# Substitutions in a minibinder against a DUF2147 protein

The target was a DUF2147 domain-containing protein from Azospirillum.

Target sequence: MTASPASAAPQDAFGVWLTANREAAIEVQPCGAKACGRLVWYLEKRSGPDAGLDSKNPSPEQRSRRLCGITMLGGFAPTATGWESGWVYDPESGNTYSGTMEPDGPDRLRLRGYVGIPLLGRTEVWTRASADQQRCK

Starting binder sequence: DDDQPDTIEKFGEELRGQTKKYIKETEKKLKEGDYKSEKAEEADKKLLKQAYKALKDILKMQKGQAERNQ

Co-folded model of the target and the binder:
């Protein structure tokens, strides 16, 4: 087994990441040959019967599923430096975007969202969560 | 119910704005016709077609989101 120097590679995207506004944590993992991400913590601001639920989902059948543990990132195919052509589900809006993930050093992840054309998108920088990051059950 | 509308609406609105701006700038460039090659002009025509489709998709997403928030 050969050890590589610290450099951006697709496996550097694995782990638990805080979103840019620090209101959610996503665990990125291998999913077969692809990568996917699960919502493992988030700051719940709602009260009432929709709290904790994926209530904005475009599919009525999915609206009663709990947010904790949903797959929010999926289908990401590897590149030399990261992941491309994935989907990103945003449960606050119910919208799904296309995305790329590019590690940027050991503790930052560039998550780009777009519709149709990656060039016409927006990149968020996620930060690696600490070992004691709270996780929902 | 406090959906963070700034984050959600802001992302979709930013994508719409970027796409509209790209379309406007690229249409101006195509109308002026000052390209270094036919290949460069054809690439912009292709990207412009894709940008119009992206704008249509963004607007559809925003309409669906608004309907779900009613």
């Amino acid at each position: 087994m050969t050890a590589s120097p610290a450099s951006a590679a697709p496996q550097d995207a694995f782990g638990v990441w805080l979103t840019a506004n620090r209101e959610a944590a996503i665990e990125v993992q291998p999913c077969g040959a692809k990568a996917c991400g699960r919502l493992v913590w988030y700051l719940e601001k709602r009260s009432g019967p929709d709290a904790g639920l994926d209530s904005k989902n475009p599919s009525p059948e999915q609206r009663s599923r709990r947010l904790c543990g949903i797959t929010m990132l999926g289908g990401f195919a590897p590149t030399a430096t990261g992941w491309e052509s994935g989907w990103v589900y945003d449960p606050e809006s119910g919208n799904t975007y296309s995305g790329t993930m590019e590690p940027d050093g050991p503790d930052r992840l560039r998550l780009r969202g777009y519709v149709g054309i990656p060039l016409l998108g927006r990149t968020e920088v996620w930060t690696r969560a600490s070992a004691d990051q709270q996780r929902c059950k | 119910d406090d959906d963070q509308p700034d984050t959600i609406e802001k992302f979709g609105e930013e994508l719409r704005g970027q796409t509209k701006k790209y379309i406007k700038e690229t249409e101006k460039k195509l109308k002026e016709g000052d390209y270094k090659s036919e290949k460069a002009e054809e690439a912009d025509k292709k990207l412009l077609k894709q940008a119009y489709k992206a704008l249509k998709d963004i607007l559809k997403m925003q309409k669906g989101q608004a309907e779900r928030n009613q």

All complexes were modeled, and the binding outcomes were predicted from them rather than measured.

## Trial 1: Q65->D

Q65, in the binder's second helix, lay against target S93 and hydrogen-bonded to N95. The predicted effect of Q65->D was strongly negative, and the starting design remained the template. The variant could not be placed reliably on the target. Aspartate is shorter, charged and unable to donate a side-chain hydrogen bond, any of which may have mattered.

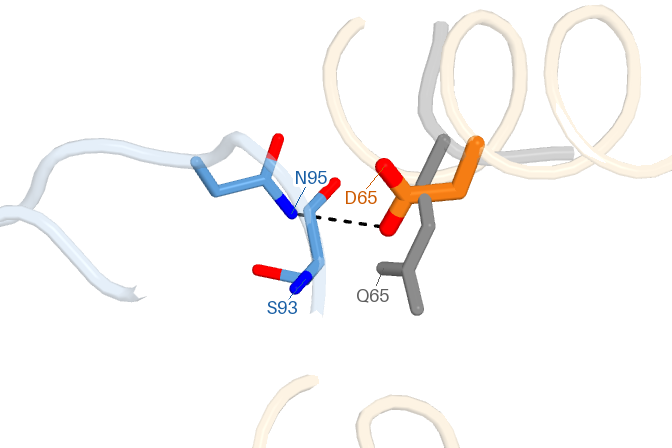
Q65->D near target S93 and N95, with the old side chain gray, the new one orange and target residues blue. These views use one predicted model apiece and draw its polar contacts as dashes; the text follows the consensus of the predictions, so the two can differ.

## Trial 2: L15->I

In the binder's first helix, L15 touched target Y97, Y114 and G121. L15->I was about level by the score and was not kept. Isoleucine retained only the G121 contact, suggesting that leucine's exact shape was not essential.

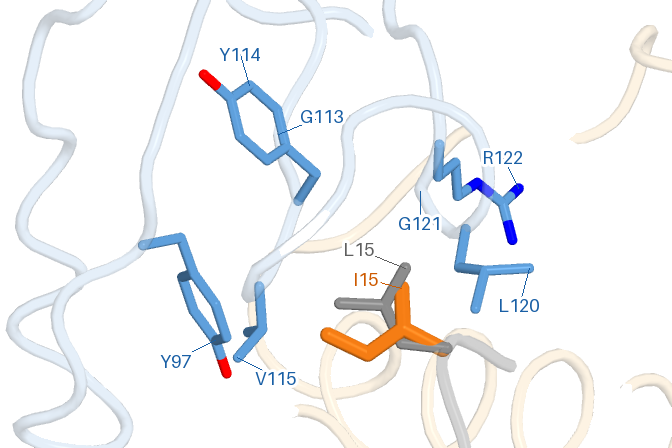
L15->I among target Y97, Y114, G121 and their neighbors.

## Trial 3: G12->L

The binder's G12, also in the first helix, had no consistent target contact. G12->L made binding more likely, by the model, and this variant became the template. Leucine reached target Y97, while the binder shifted and its L15 lost contact with that ring. The gain may have come from covering the aromatic surface, or from leucine's greater helix propensity.

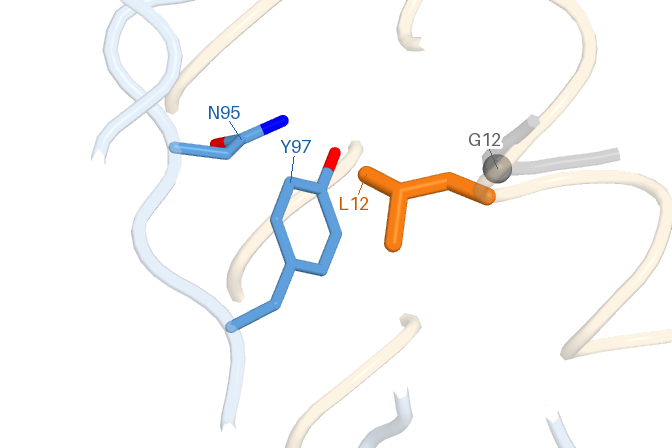
G12->L beside target N95 and Y97.

## Trial 4: R68->Y

Near the end of the binder's second helix, R68 hydrogen-bonded to target N95 and the backbones of K56 and S93, and rested against P58 and G94. R68->Y proved far inferior by the score and was dropped. No dependable arrangement of the complex emerged. A rigid ring with one hydroxyl probably could not replace arginine's spread of hydrogen-bond donors.

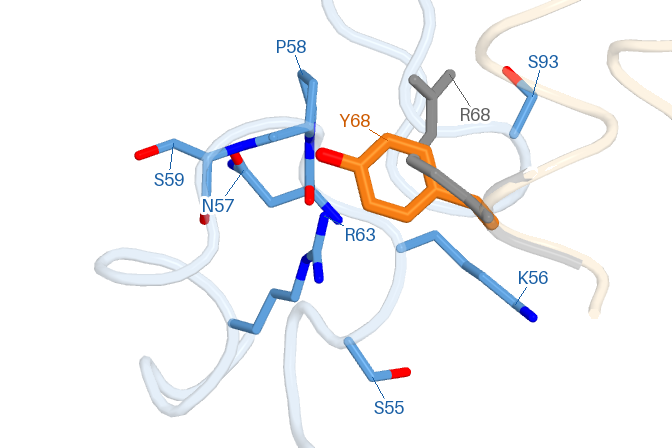
R68->Y overlaid on the template's pose, near target K56, P58 and S93.

## Trial 5: Q18->R

Q18, in the binder's first helix, only grazed target L120 and G121 in the template. Q18->R had a positive predicted effect and was carried forward. Arginine hydrogen-bonded to the backbone of target G121, and binder A54 regained a contact with target V115. These gains apparently outweighed placing a positive charge near target R112.

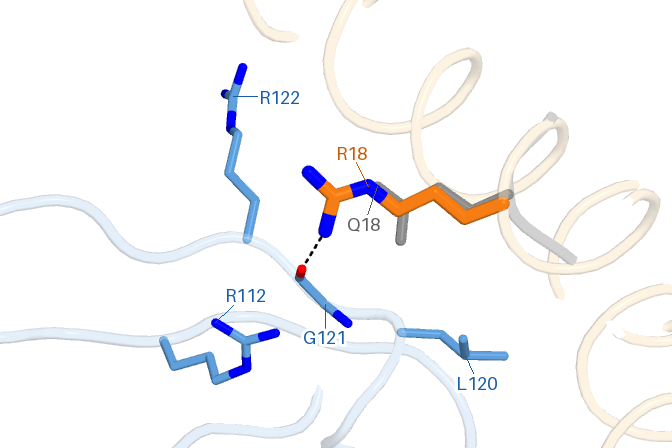
Q18->R with target R112, L120, G121 and R122.

## Trial 6: F11->K

The ring of binder F11, in the first helix, sat against target Y97, G113 and R122. With F11->K, the design was much less likely to bind, by the model, so phenylalanine stayed. Lysine formed a salt bridge with target E124 but lost Y97 and G113, and lay against the like-charged R122. Binder L15 also traded target Y114 for Y97. The new ion pair seemed a poor exchange for aromatic packing.

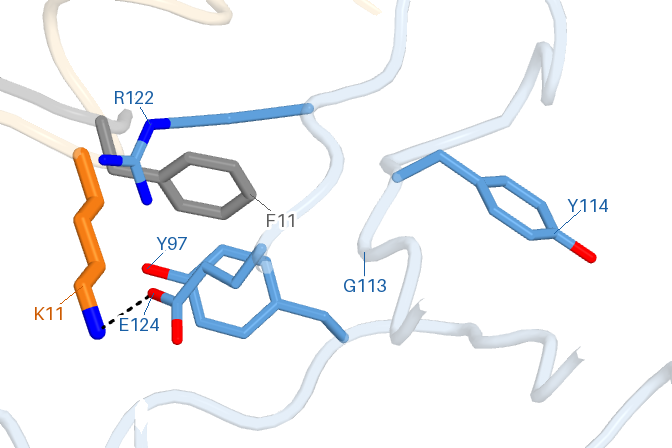
F11->K with target Y97, G113, Y114, R122 and E124.

## Trial 7: A51->F

A51, in the binder's second helix, made only marginal contact with target I117. The A51->F variant was superior by the score and became the template. Phenylalanine met target I117, L119 and L120, probably burying a hydrophobic loop surface that alanine left open. The pose also shifted: among other changes, binder L15 moved from target Y114 to V115 and L120, and binder E14 lost its salt bridge to target R122.

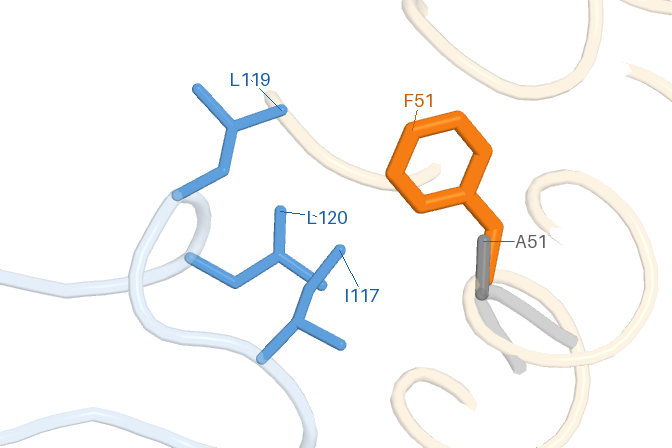
A51->F beside target I117, L119 and L120.

## Trial 8: M61->V

From the second helix, binder M61 spanned target N95, Y97 and V115. M61->V had a large negative predicted effect and was discarded. Valine reached only N95, and binder Q65 lost its contact with target S93. This site appeared to need methionine's length, and valine's beta branch may also have suited the helix poorly.

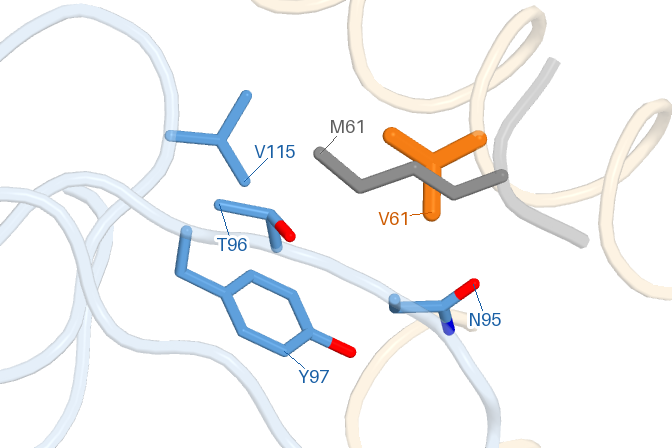
M61->V with target N95, T96, Y97 and V115.

## Trial 9: N69->D

N69, at the end of the binder's second helix, hydrogen-bonded to target K56. The predicted effect of N69->D was neutral, leaving the template unchanged. Aspartate formed a salt bridge with K56, and binder L15 picked up target G121. The cost of desolvating the charges may have offset their attraction.

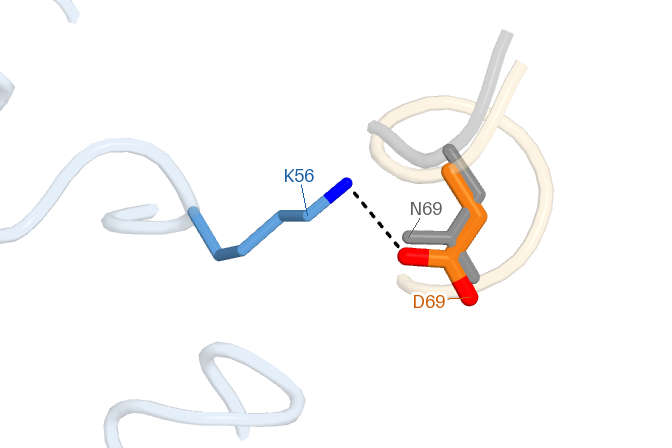
N69->D next to target K56.

## Trial 10: L15->M

Binder L15 now rested against target V115 and L120. After L15->M, the model rated binding about as likely as before, and leucine was retained. Methionine touched target L120 and G121, while binder I8 gained contact with target S93. As with isoleucine, a similarly sized hydrophobic residue seemed sufficient.

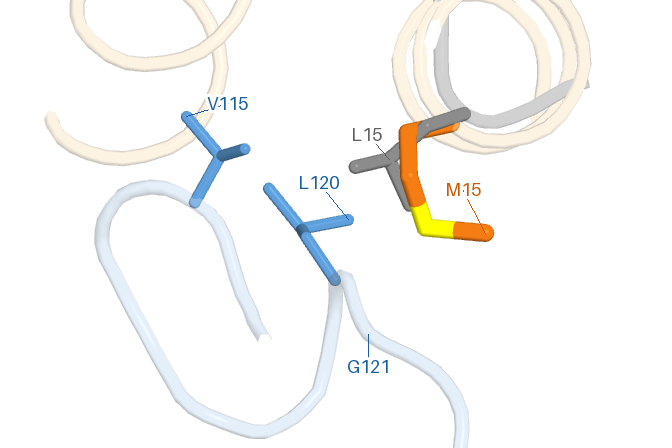
L15->M with target V115, L120 and G121.

## Trial 11: R68->K

Binder R68 still hydrogen-bonded to target K56, S93 and N95, and lay along K56, P58 and G94. Although R68->K preserved the charge, it was inferior by the score and was not adopted. Lysine kept the bonds to the K56 and S93 backbones but lost the other contacts, and binder Q65 lost its bond to target N95. Together with the tyrosine result, this suggested that arginine's flat guanidinium group mattered beyond its charge.

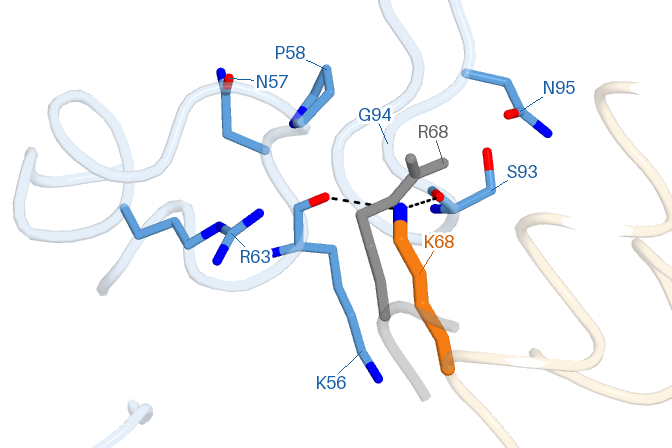
R68->K near target K56, P58, S93, G94 and N95.

## Trial 12: I8->P

At the start of the binder's first helix, I8 lightly brushed target D90, E92, S93, Y97 and R122. The predicted effect of I8->P was positive, and the substitution entered the template. Proline settled against target E92 and S93, binder D6 formed a salt bridge with target R122, and binder L15 exchanged target V115 for G121. Proline is often favorable in a helix's first turn, and its compact ring may have fitted this target loop more closely.

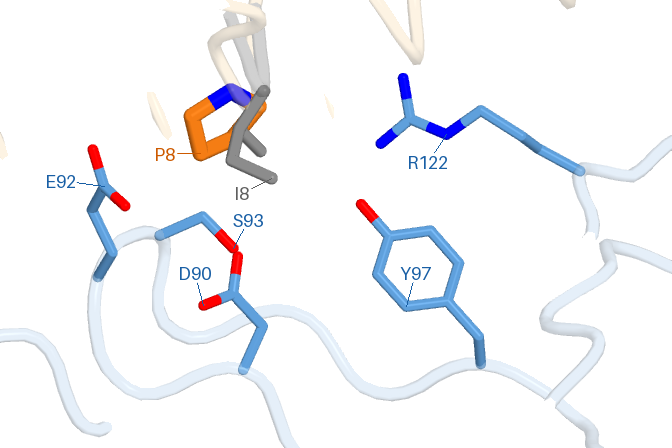
I8->P with target D90, E92, S93, Y97 and R122.

## Trial 13: A54->L

The methyl group of binder A54, in the second helix, touched target V115. A54->L left the design far less likely to bind, by the model, and alanine stayed. Leucine contacted target I117 and L120 instead. Binder Q50 and F51 both lost target I117, and binder R68 no longer lay against target K56. The larger side chain probably crowded a region that already fitted closely.

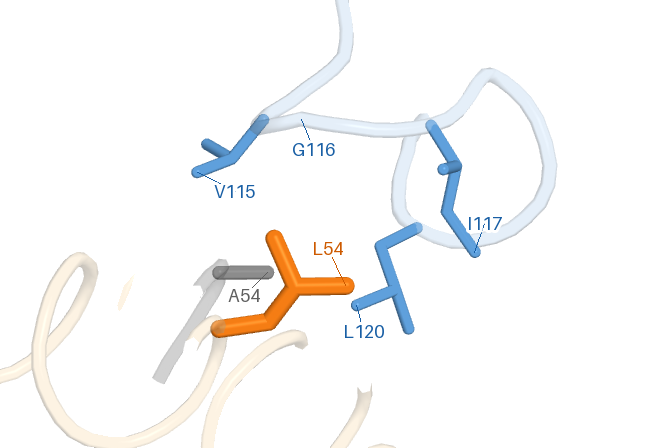
A54->L with target V115, G116, I117 and L120.

## Trial 14: N69->D

In the template that now carried P8, binder N69 still hydrogen-bonded to target K56. N69->D again made little difference by the score and was set aside. The salt bridge to K56 formed as before, but binder R68 lost its packing against that residue. At target R122, a backbone hydrogen bond from binder P5 replaced the salt bridge from binder D6. Either kind of polar partner seemed adequate for target K56.

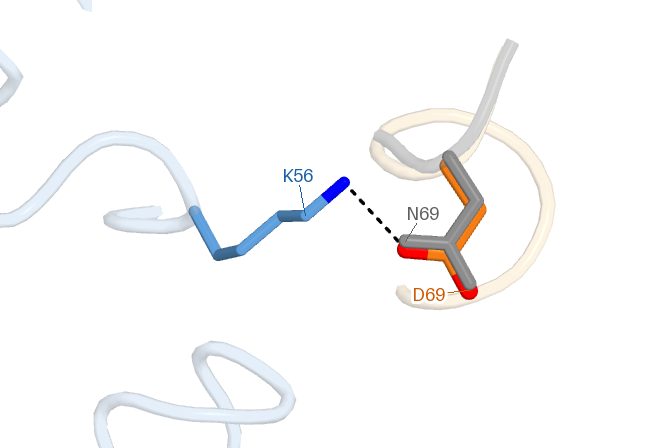
N69->D beside target K56.

## Trial 15: Q50->M

Q50, in the binder's second helix, leaned on target I117. Q50->M had no appreciable predicted effect, so the template stood. Methionine made the same contact, and target R122 again switched from binder D6 to the backbone of binder P5. Greater hydrophobicity apparently added little here.

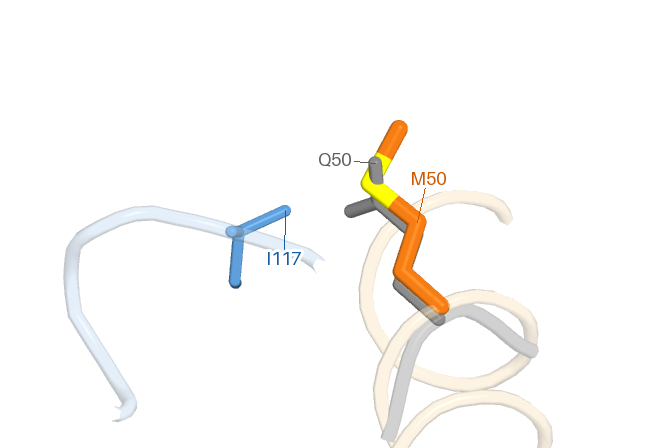
Q50->M next to target I117.

## Trial 16: Q50->E

Q50->E placed a negative charge where the binder's glutamine touched target I117. The variant was comparable to the template by the score and was not kept. Glutamate preserved the contact, with the same change of partners at target R122. Glutamine, methionine and glutamate share two methylene groups, which may have been all this contact required.

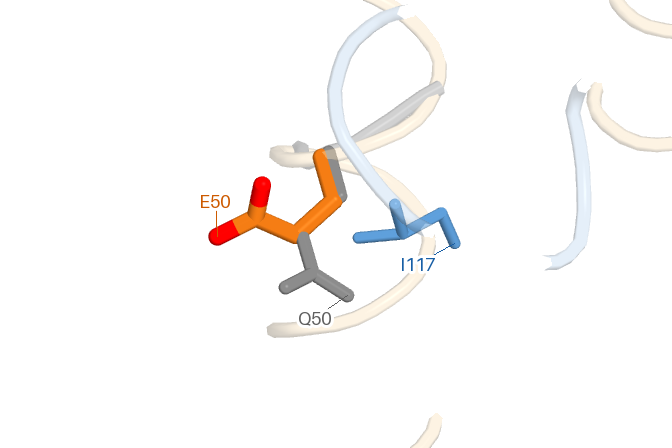
Q50->E beside target I117.

## The design with I8->P, G12->L, Q18->R and A51->F

The highest-ranked variant was the template from trial 12. It was far superior to the starting design by the score, and its interface was modeled with confidence.

Final binder sequence: DDDQPDTPEKFLEELRGRTKKYIKETEKKLKEGDYKSEKAEEADKKLLKQFYKALKDILKMQKGQAERNQ

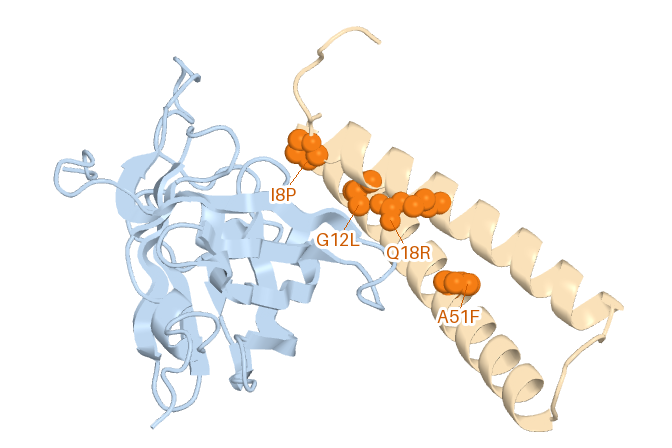
The whole final complex, with the target pale blue, the binder pale orange and the side chains that differ from the start as orange spheres.

The predictions favored hydrophobic coverage of two target regions: Y97, met by the binder's aromatic F11, aliphatic L12 and long M61, and the loop bearing I117, L119 and L120, met by binder F51. They also favored a polar network around target K56, S93 and N95, supplied by binder Q65 and R68. Proline was preferred to isoleucine at binder position 8, and arginine to glutamine at 18, where it reached the target backbone. Binder T19, Y22 and I58 also touched the target but were not varied.

Binder position 15 tolerated other medium-sized hydrophobic residues, 50 accepted methionine or glutamate, and 69 accepted aspartate. The predictions argued against lysine at 11, added bulk at 54, a short branched residue at 61, aspartate at 65, and replacing arginine at 68, even with another positive charge.